The target was the DUF2384 domain-containing protein from Luteibacter.

Target sequence: MPQTSPTFAELASELTRLHDAREAAITRALDALEGSHPPLAQLMLCCIGDRQRAARWLVMPQRAFAGRSACDMLADGDVDAVWDQVVFKQFGTVAAV

Starting antibody Fv, with each chain numbered sequentially: VH: EVQLVESGGGLVQPGGSLRLSCATSGFTLGFYALSWVRQPPGKALEWLGFIIDDDDGETTEYSASVKGRFSISRDNSQSILYLQMNTLRAEDSATYYCARYFSFLNGRDYWGQGTSVTVSS VL: DIVMTQSPSSLAVSAGEKVTMSCKSSQSLLRFSGLFYFFAWYQQKPGQSPKLLIYWKSTRASGVPDRFTGSGSGTDFTLTINGVQAEDLAVYYCKQSLSLITFGGGTKLELK

Co-folded model of the target and the binder:
């Protein structure tokens, strides 16, 4: 059966489904970071204060990453770039090792 | 493979200026914080400053010993970091290094080989 | 600024001996209730660039032999080399990275 123009009810339902899928992925992203790079996850939780905020920071587009997210940087293997931003944001310095 | 290569060192008179370059490869320069560090002959390491791109733009910080005389900049499209040194003094004579600290993936940081600067009349 | 004071300035030992050297910071480098120490040791062999040896007080960098151990508390830090080898001849620097970056004055290790 061919798809006609979507109703606003159909659009609202689709946006809700995508929102819920995104929220689940955001939670999994922080869990994955804790498994792969525990010191970075621990620093983020200490600096940002709670898990939900930390998870959202991971997926937020950032100017420092040319409009990409920390999650995108981690996928590319640029872990130290994410570390540098968290340390700089918290301490105003860049070499917290 | 991450590489850092300094150049531009040489002999300069007191009060003069010199610009050092650090050619970087194996990573996207603009995503990372970078530092300059120097070492006078037979003496200790001295951190000079860093550069980082953050949400507010490009930020630099300097040690008190060089603040106001040295400036750090970079050309991210060419992957080159710079150290502009003005009003040079004899005590600025040193080997100058660029460095990218700490890598989770390799458990190490990255340093160039250094470039030598001699300030004398 | 945080001042980093190393001692001794130099020492000479025989191969196979245990060596300790000290670094003291003017302020505590401990943050987040002991989760992070903003303290590292570097090794610099003659004619070479510095090399990260120990970070977060006691974690060995990649490829660093087990004979190197770091220890200490918020202001007092120790590097221990248990069974010194010829290739360990170097100057060792401590570094703080909590408030900008400061290196210590260095400890030169020589073999007798």
């Amino acid at each position: 059966m061919p798809q006609t123009s979507p109703t606003f009810a159909e659009l609202a339902s689709e946006l809700t489904r995508l929102h819920d899928a995104r929220e689940a992925a955001i939670t999994r992203a922080l869990d994955a970071l804790e498994g792969s790079h525990p010191p970075l996850a621990q620093l983020m939780l200490c600096c940002i204060g709670d898990r939900q905020r930390a998870a959202r920071w991971l997926v937020m587009p950032q100017r420092a990453f040319a409009g990409r997210s920390a999650c995108d940087m981690l996928a590319d293997g640029d872990v130290d770039a994410v570390w540098d931003q968290v340390v700089f944001k918290q301490f105003g310095t860049v070499a917290a090792v | 493979e991450v590489q850092l290569v300094e150049s531009g060192g040489g002999l300069v008179q007191p009060g003069g200026s010199l610009r050092l370059s650090c050619a970087t490869s194996g990573f996207t320069l603009g995503f990372y914080a970078l530092s300059w560090v120097r070492q006078p002959p037979g003496k200790a390491l001295e951190w000079l400053g860093f550069i980082i791109d953050d949400d507010d733009g490009e930020t630099t910080e300097y040690s008190a010993s060089v603040k106001g005389r040295f400036s750090i900049s970079r050309d991210n499209s060419q992957s080159i970091l710079y150290l502009q040194m003005n009003t040079l003094r004899a005590e600025d004579s040193a080997t100058y290094y660029c460095a990218r600290y700490f890598s989770f993936l390799n458990g190490r940081d990255y340093w160039g080989q250094g470039t030598s600067v001699t300030v004398s009349s | 600024d945080i001042v980093m004071t190393q001692s001794p300035s130099s020492l000479a030992v025989s191969a196979g001996e245990k060596v300790t050297m000290s670094c003291k910071s003017s302020q505590s480098l401990l943050r987040f209730s002991g989760l992070f120490y903003f303290f590292a040791w570097y090794q610099q062999k003659p004619g070479q660039s510095p090399k990260l040896l120990i970070y977060w007080k006691s974690t060995r960098a990649s490829g660093v032999p087990d004979r190197f151990t770091g220890s200490g508390s918020g202001t007092d830090f120790t590097l221990t080399i248990n069974g010194v080898q010829a290739e360990d001849l170097a100057v060792y620097y401590c570094k703080q990275s909590l408030s900008l970056i400061t290196f210590g004055g260095g400890t030169k290790l020589e073999l007798k």

All structures and changes in binding described here were computational predictions, and none was checked by experiment.

## Round 1: VH positions 58 and 103

Two VH edits, E to S at position 58 in CDR-H2 and S to G at position 103 in CDR-H3, were together predicted to be neutral. VH E58 had only grazed target R63, and serine found no lasting partner. Glycine gave up the hydrogen bond from VH S103 to target D80, while VH D55 gained a backbone hydrogen bond to target R63. The lost bond may have been minor or offset by the new one. The starting design remained the baseline.

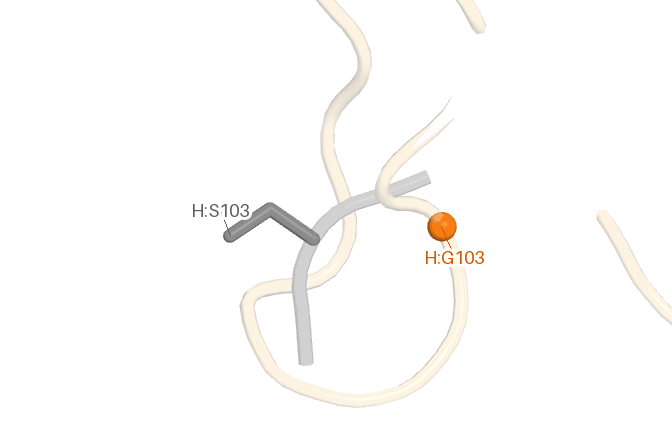
VH S to G at position 103, with the old binder laid onto the new pose, the old side chain gray and the new residue orange; target residues, blue in close-ups, were too distant to draw. Each close-up shows one of several predicted models, with close polar atoms joined by dashes; the discussion ignores those that don't recur across predictions.

## Round 2: VH positions 102 and 103

Pairing F to R at position 102 with S to G at position 103, both in VH CDR-H3, scored level with the baseline and was not kept. VH F102 had rested against target V97, whereas arginine only brushed target W83. The hydrogen bonds from VH S103 to target D80 and from VL S97 to the target V97 backbone also disappeared. These contacts apparently contributed little in this pose.

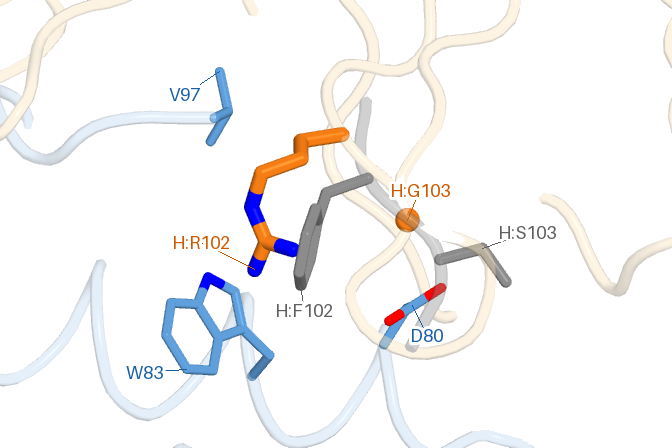
VH F to R at position 102 and S to G at position 103, with target D80, W83 and V97.

## Round 3: VH position 30

In VH CDR-H1, G to M at position 30 left the prediction essentially unchanged, and the baseline stood. Glycine had made glancing contact with target A64, and the longer methionine reached target A66. An alanine offers little surface to bury, which may be why the added packing brought no benefit.

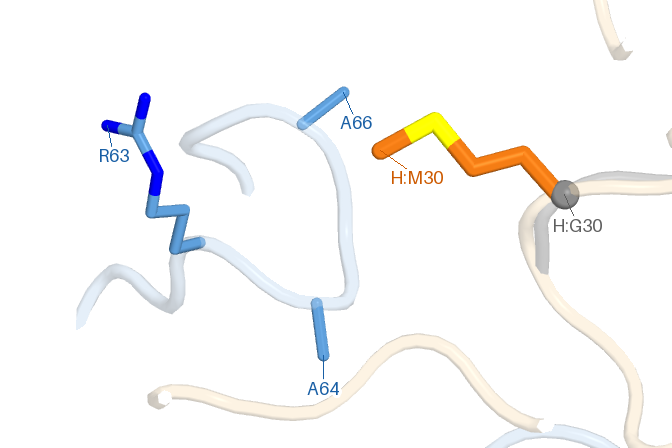
VH G to M at position 30, with target R63, A64 and A66.

## Round 4: VH positions 101 and 102

The VH CDR-H3 edits Y to W at position 101 and F to H at position 102 were predicted to be neutral and were set aside. Tryptophan lay against target A95 as tyrosine had. Histidine retained target V97 and added target W83 and A96, while VL R31 met target F91. Broader contact in this region was not enough to improve the design.

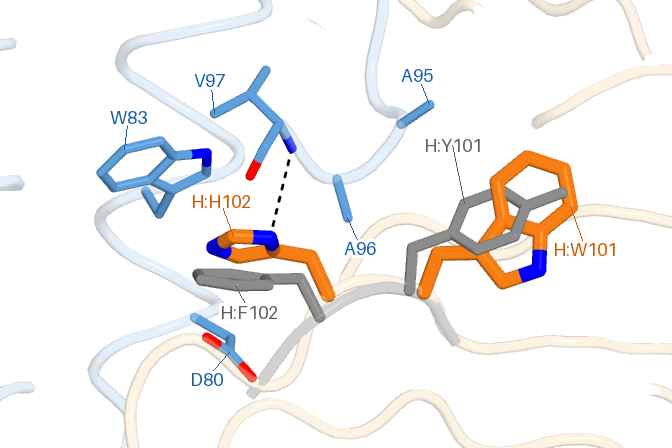
VH Y to W at position 101 and F to H at position 102, with target D80, W83, A95, A96 and V97.

## Round 5: VH position 52

With I to F at position 52 in VH CDR-H2, the design scored below the baseline, so isoleucine stayed. It had packed against target D84 and F88. Phenylalanine touched both, plus target Q85 and V94, and VH D55 gained hydrogen bonds to target R63 and A64. These gains did not explain the decline, although the larger, rigid ring may have crowded the target helix.

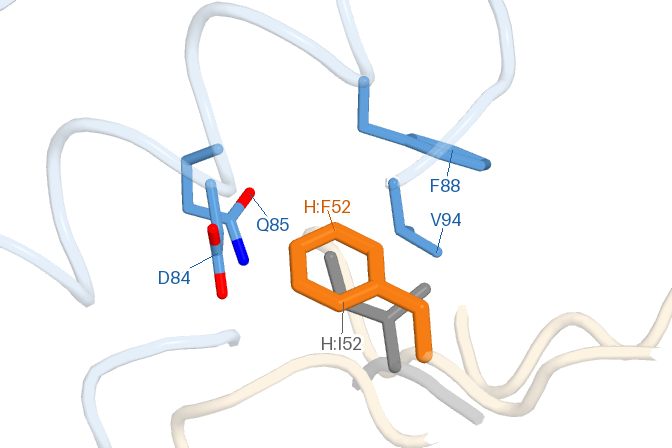
VH I to F at position 52, with target D84, Q85, F88 and V94.

## Round 6: VL position 98

L to A at position 98 in VL CDR-L3 scored on a par with the baseline and was not adopted. The shortened side chain no longer reached target F91. Other contacts were traded, with VL F32 leaving target C46 and meeting target V87, and VL F38 gaining target W83. The leucine seemed dispensable, perhaps because nearby aromatic residues compensated.

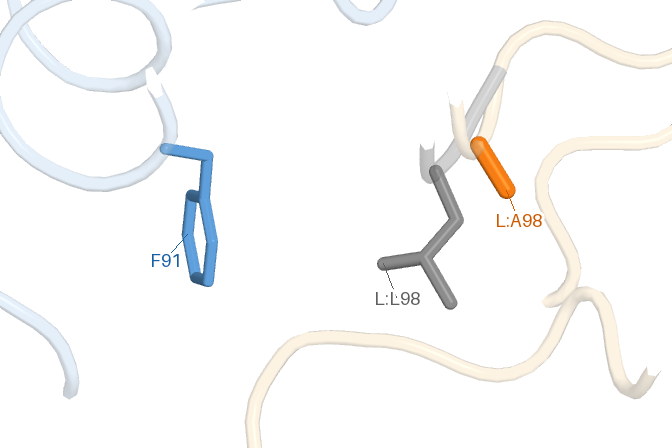
VL L to A at position 98, with target F91.

## Round 7: VH positions 52 and 54

In VH CDR-H2, I to Y at position 52 with D to S at position 54 was predicted to be strongly deleterious and was discarded. Both original residues had leaned on target F88, with VH I52 also touching target D84 and VH D54 making a backbone hydrogen bond to target R63. The variant could not be placed reliably on the target, so its contacts were unknown. The result fit a poor tolerance for aromatic rings at VH position 52, but the serine could also have been responsible.

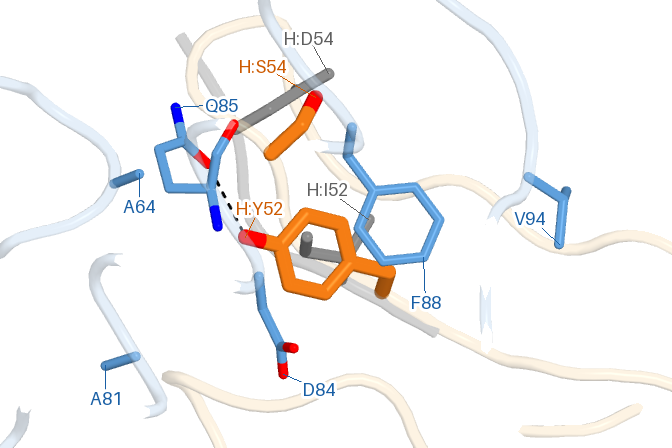
VH I to Y at position 52 and D to S at position 54, with target A64, A81, D84, Q85, F88 and V94.

## Round 8: VH position 35

The prediction was neutral for S to T at position 35 in VH CDR-H1, leaving the baseline in place. Serine had only skimmed target V94, and threonine held no consistent contact. Gains elsewhere, including VH Y101 against target V94, brought no net benefit. The position appeared peripheral to the interface.

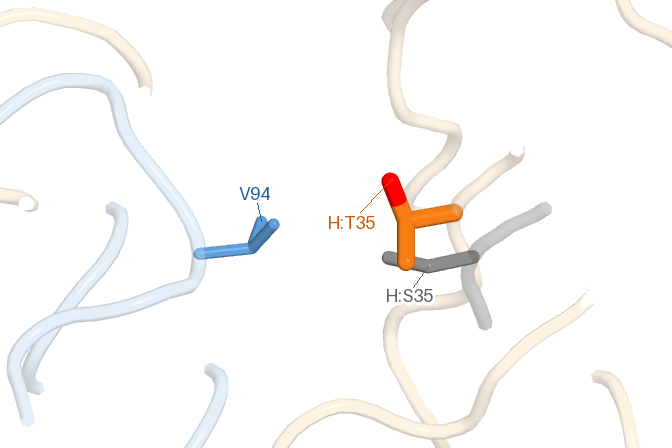
VH S to T at position 35, with target V94.

## Round 9: VL positions 97 and 98

Together, S to Y at position 97 and L to K at position 98 in VL CDR-L3 scored above the baseline, and both were carried forward. VL S97 had hydrogen bonded to the backbone of target A95 and V97, whereas tyrosine lightly touched target Q90 and F91. Lysine replaced the leucine's packing against target F91 with a backbone hydrogen bond to target Q90.

The antibody also shifted on the target. VL R31 formed hydrogen bonds to the side chain and backbone of target Q90, VH F50 picked up target F91, and VH F102 and VL W56 released target V97. Holding a helix may have been more favorable than holding the presumably mobile C-terminus, though neither edit could be credited alone.

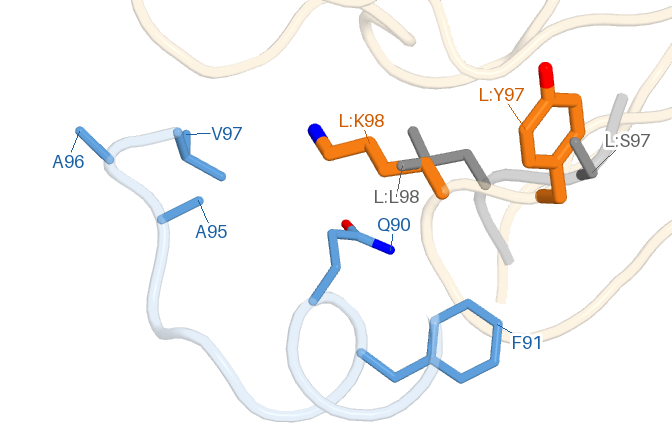
VL S to Y at position 97 and L to K at position 98, with target Q90, F91, A95, A96 and V97.

## Round 10: VL position 38

F to L at position 38 in VL CDR-L1 scored far below the new baseline and was dropped. The ring had lain against target Q90, but leucine only grazed target V97. The pose moved, removing the hydrogen bonds from VL R31 to target Q90 and the contact of VH F50 with target F91. The phenylalanine therefore seemed to brace the arrangement reached in round 9.

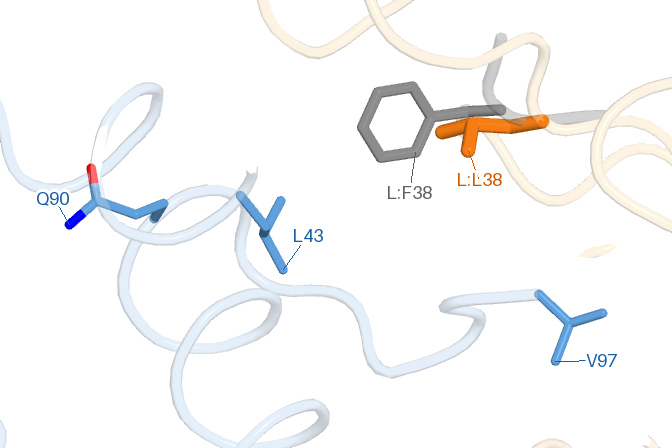
VL F to L at position 38, with target L43, Q90 and V97.

## Round 11: VL position 38

At the same VL site, F to T at position 38 was predicted to be highly deleterious, so phenylalanine was retained. The small, polar threonine lost the contact with target Q90 and found no stable replacement. Again the pose shifted, parting VH F50 from target F91 and VL R31 from the target Q90 backbone. Since leucine had fared badly too, the ring's size and flat shape probably mattered beyond hydrophobicity.

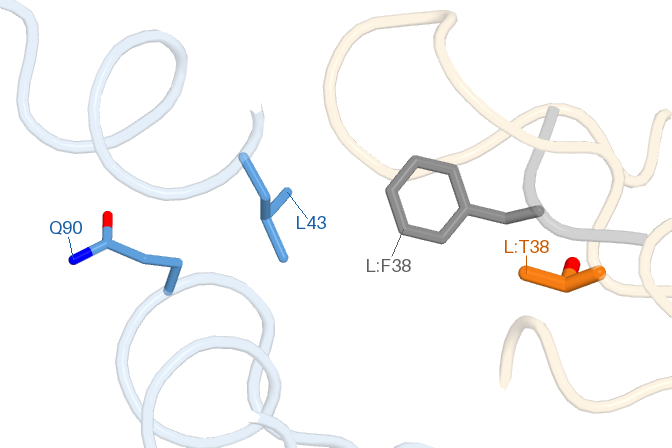
VL F to T at position 38, with target L43 and Q90.

## Round 12: VH position 33

A to P at position 33 in VH CDR-H1 scored far below the baseline and was rejected. Alanine had both packed against target D84 and made a backbone hydrogen bond to it. Proline preserved only the packing, and VH I52 also lost touch with target D84. Proline has no backbone NH to donate to a carboxylate, making the missing bond a likely cause.

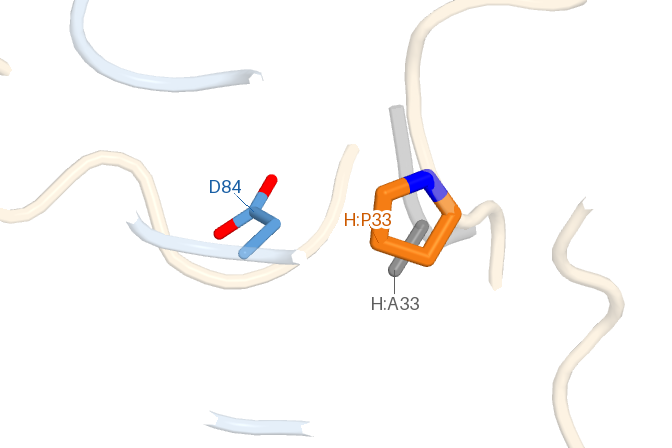
VH A to P at position 33, with target D84.

## Round 13: VH position 33

The VH edit A to I at position 33 was predicted to be beneficial and joined the baseline. Isoleucine preserved both the backbone hydrogen bond and the packing with target D84, so its own contacts did not explain the gain. Elsewhere, VH D53 formed a salt bridge with target R63 and VL K98 settled against target V94, while VH I52 left target D84. The bulkier, branched side chain may have adjusted how the neighboring loops sat.

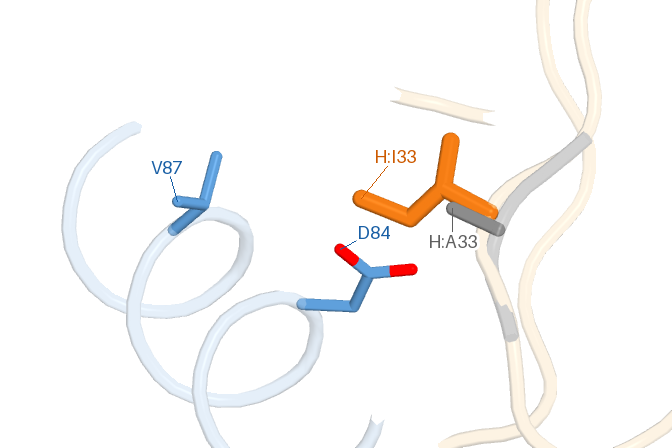
VH A to I at position 33, with target D84 and V87.

## Round 14: VH position 54 and VL position 98

Combining D to N at position 54 in VH with K to Y at position 98 in VL scored far below the baseline, and neither was kept. Asparagine retained the backbone hydrogen bond to target R63 but moved from target F88 to K89. Tyrosine lost the lysine's hold on target Q90 and V94. A hydrogen bond from VL R31 to target Q90 and the packing of VH F50 against target F91 also vanished. Disruption around target Q90 was a plausible cause, but the two edits were not separated.

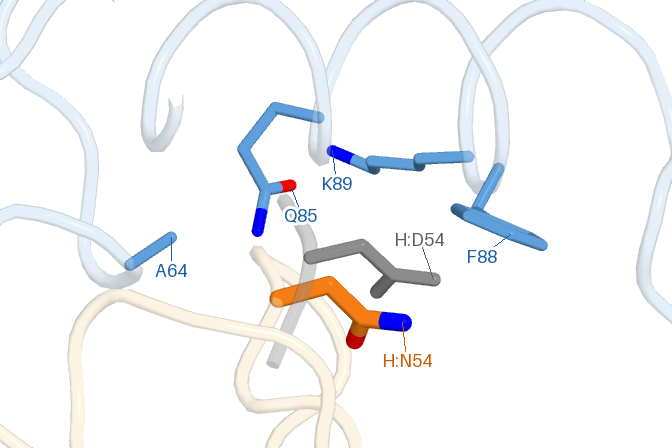
VH D to N at position 54, with target A64, Q85, F88 and K89.

## Round 15: VH positions 53 and 104

In VH, D to H at position 53 and F to L at position 104 were jointly predicted to be strongly deleterious, and the baseline held. Histidine in CDR-H2 kept the backbone hydrogen bond to target Q85 and touched target A64, but lacked the negative charge for the salt bridge with target R63. VH D54 lost its bond to that arginine as well. In CDR-H3, phenylalanine had covered target W83 and V87, whereas leucine scarcely reached target D80. Either the polar or the hydrophobic loss could have driven the result.

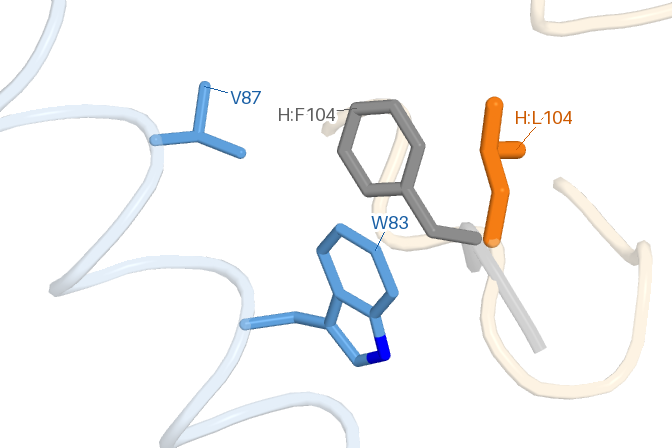
VH F to L at position 104, with target W83 and V87.

## Round 16: VH position 100 and VL position 100

R to S at position 100 in VH CDR-H3, with L to F at position 100 in VL CDR-L3, scored far below the baseline and was not carried forward. Serine could not replace the arginine's salt bridge with target D80. VH S103 also lost its bond to that aspartate, VH F104 left target W83, and VL R31 lost its bond to target T93. The edited VL residue only brushed target F91 before and after, so the arginine's removal was the likelier cause, though it was not tested alone.

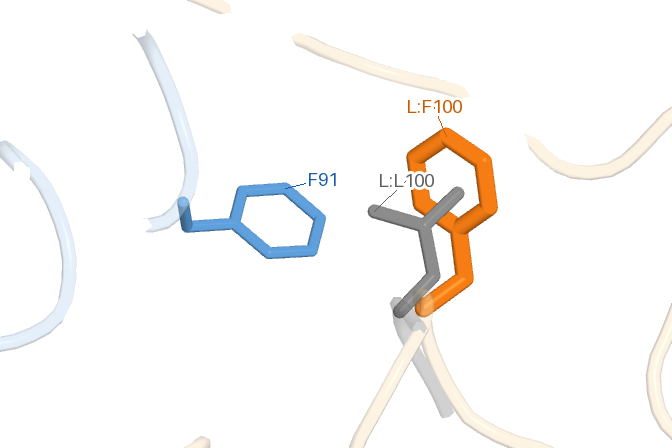
VL L to F at position 100, with target F91 and the old binder laid onto the new pose.

## The final design and what the predictions favored

The best design came from round 13 and scored far above the start, with a confidently predicted interface. It carried A to I at position 33 in VH, plus S to Y at position 97 and L to K at position 98 in VL.

Final sequence: VH: EVQLVESGGGLVQPGGSLRLSCATSGFTLGFYILSWVRQPPGKALEWLGFIIDDDDGETTEYSASVKGRFSISRDNSQSILYLQMNTLRAEDSATYYCARYFSFLNGRDYWGQGTSVTVSS VL: DIVMTQSPSSLAVSAGEKVTMSCKSSQSLLRFSGLFYFFAWYQQKPGQSPKLLIYWKSTRASGVPDRFTGSGSGTDFTLTINGVQAEDLAVYYCKQYKSLITFGGGTKLELK

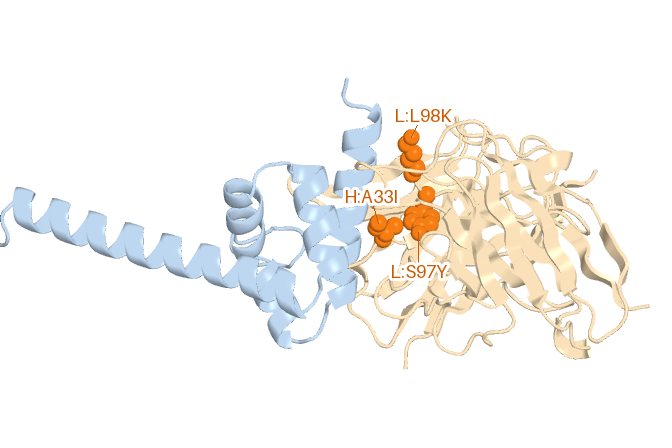
The whole final complex, with the target pale blue, the binder pale orange and the side chains that differed from the start as orange spheres.

The predictions favored polar anchors along the helical target stretch from D80 to V94. These were a positive VH R100 opposite target D80, an isoleucine with a free backbone NH at VH position 33 beside target D84, and VL R31 and K98 bonding to target Q90, with VL K98 supported only as a pair with VL Y97. An acidic VH D53 complemented target R63 in the nearby loop.

Around these anchors, the models favored aromatic packing from VL F38 on target Q90, VH F104 on target W83 and V87, and VH F50 on target F88 and F91, alongside an aliphatic VH I52. The edits tried at VH positions 30, 35, 58 and 101 to 103 made little difference in the starting pose.

The clearest things to avoid were proline at VH position 33, an aromatic ring at VH position 52 and a smaller, nonaromatic side chain at VL position 38. Paired edits also argued, less directly, against replacing VH D53, D54, R100 or F104, or VL K98.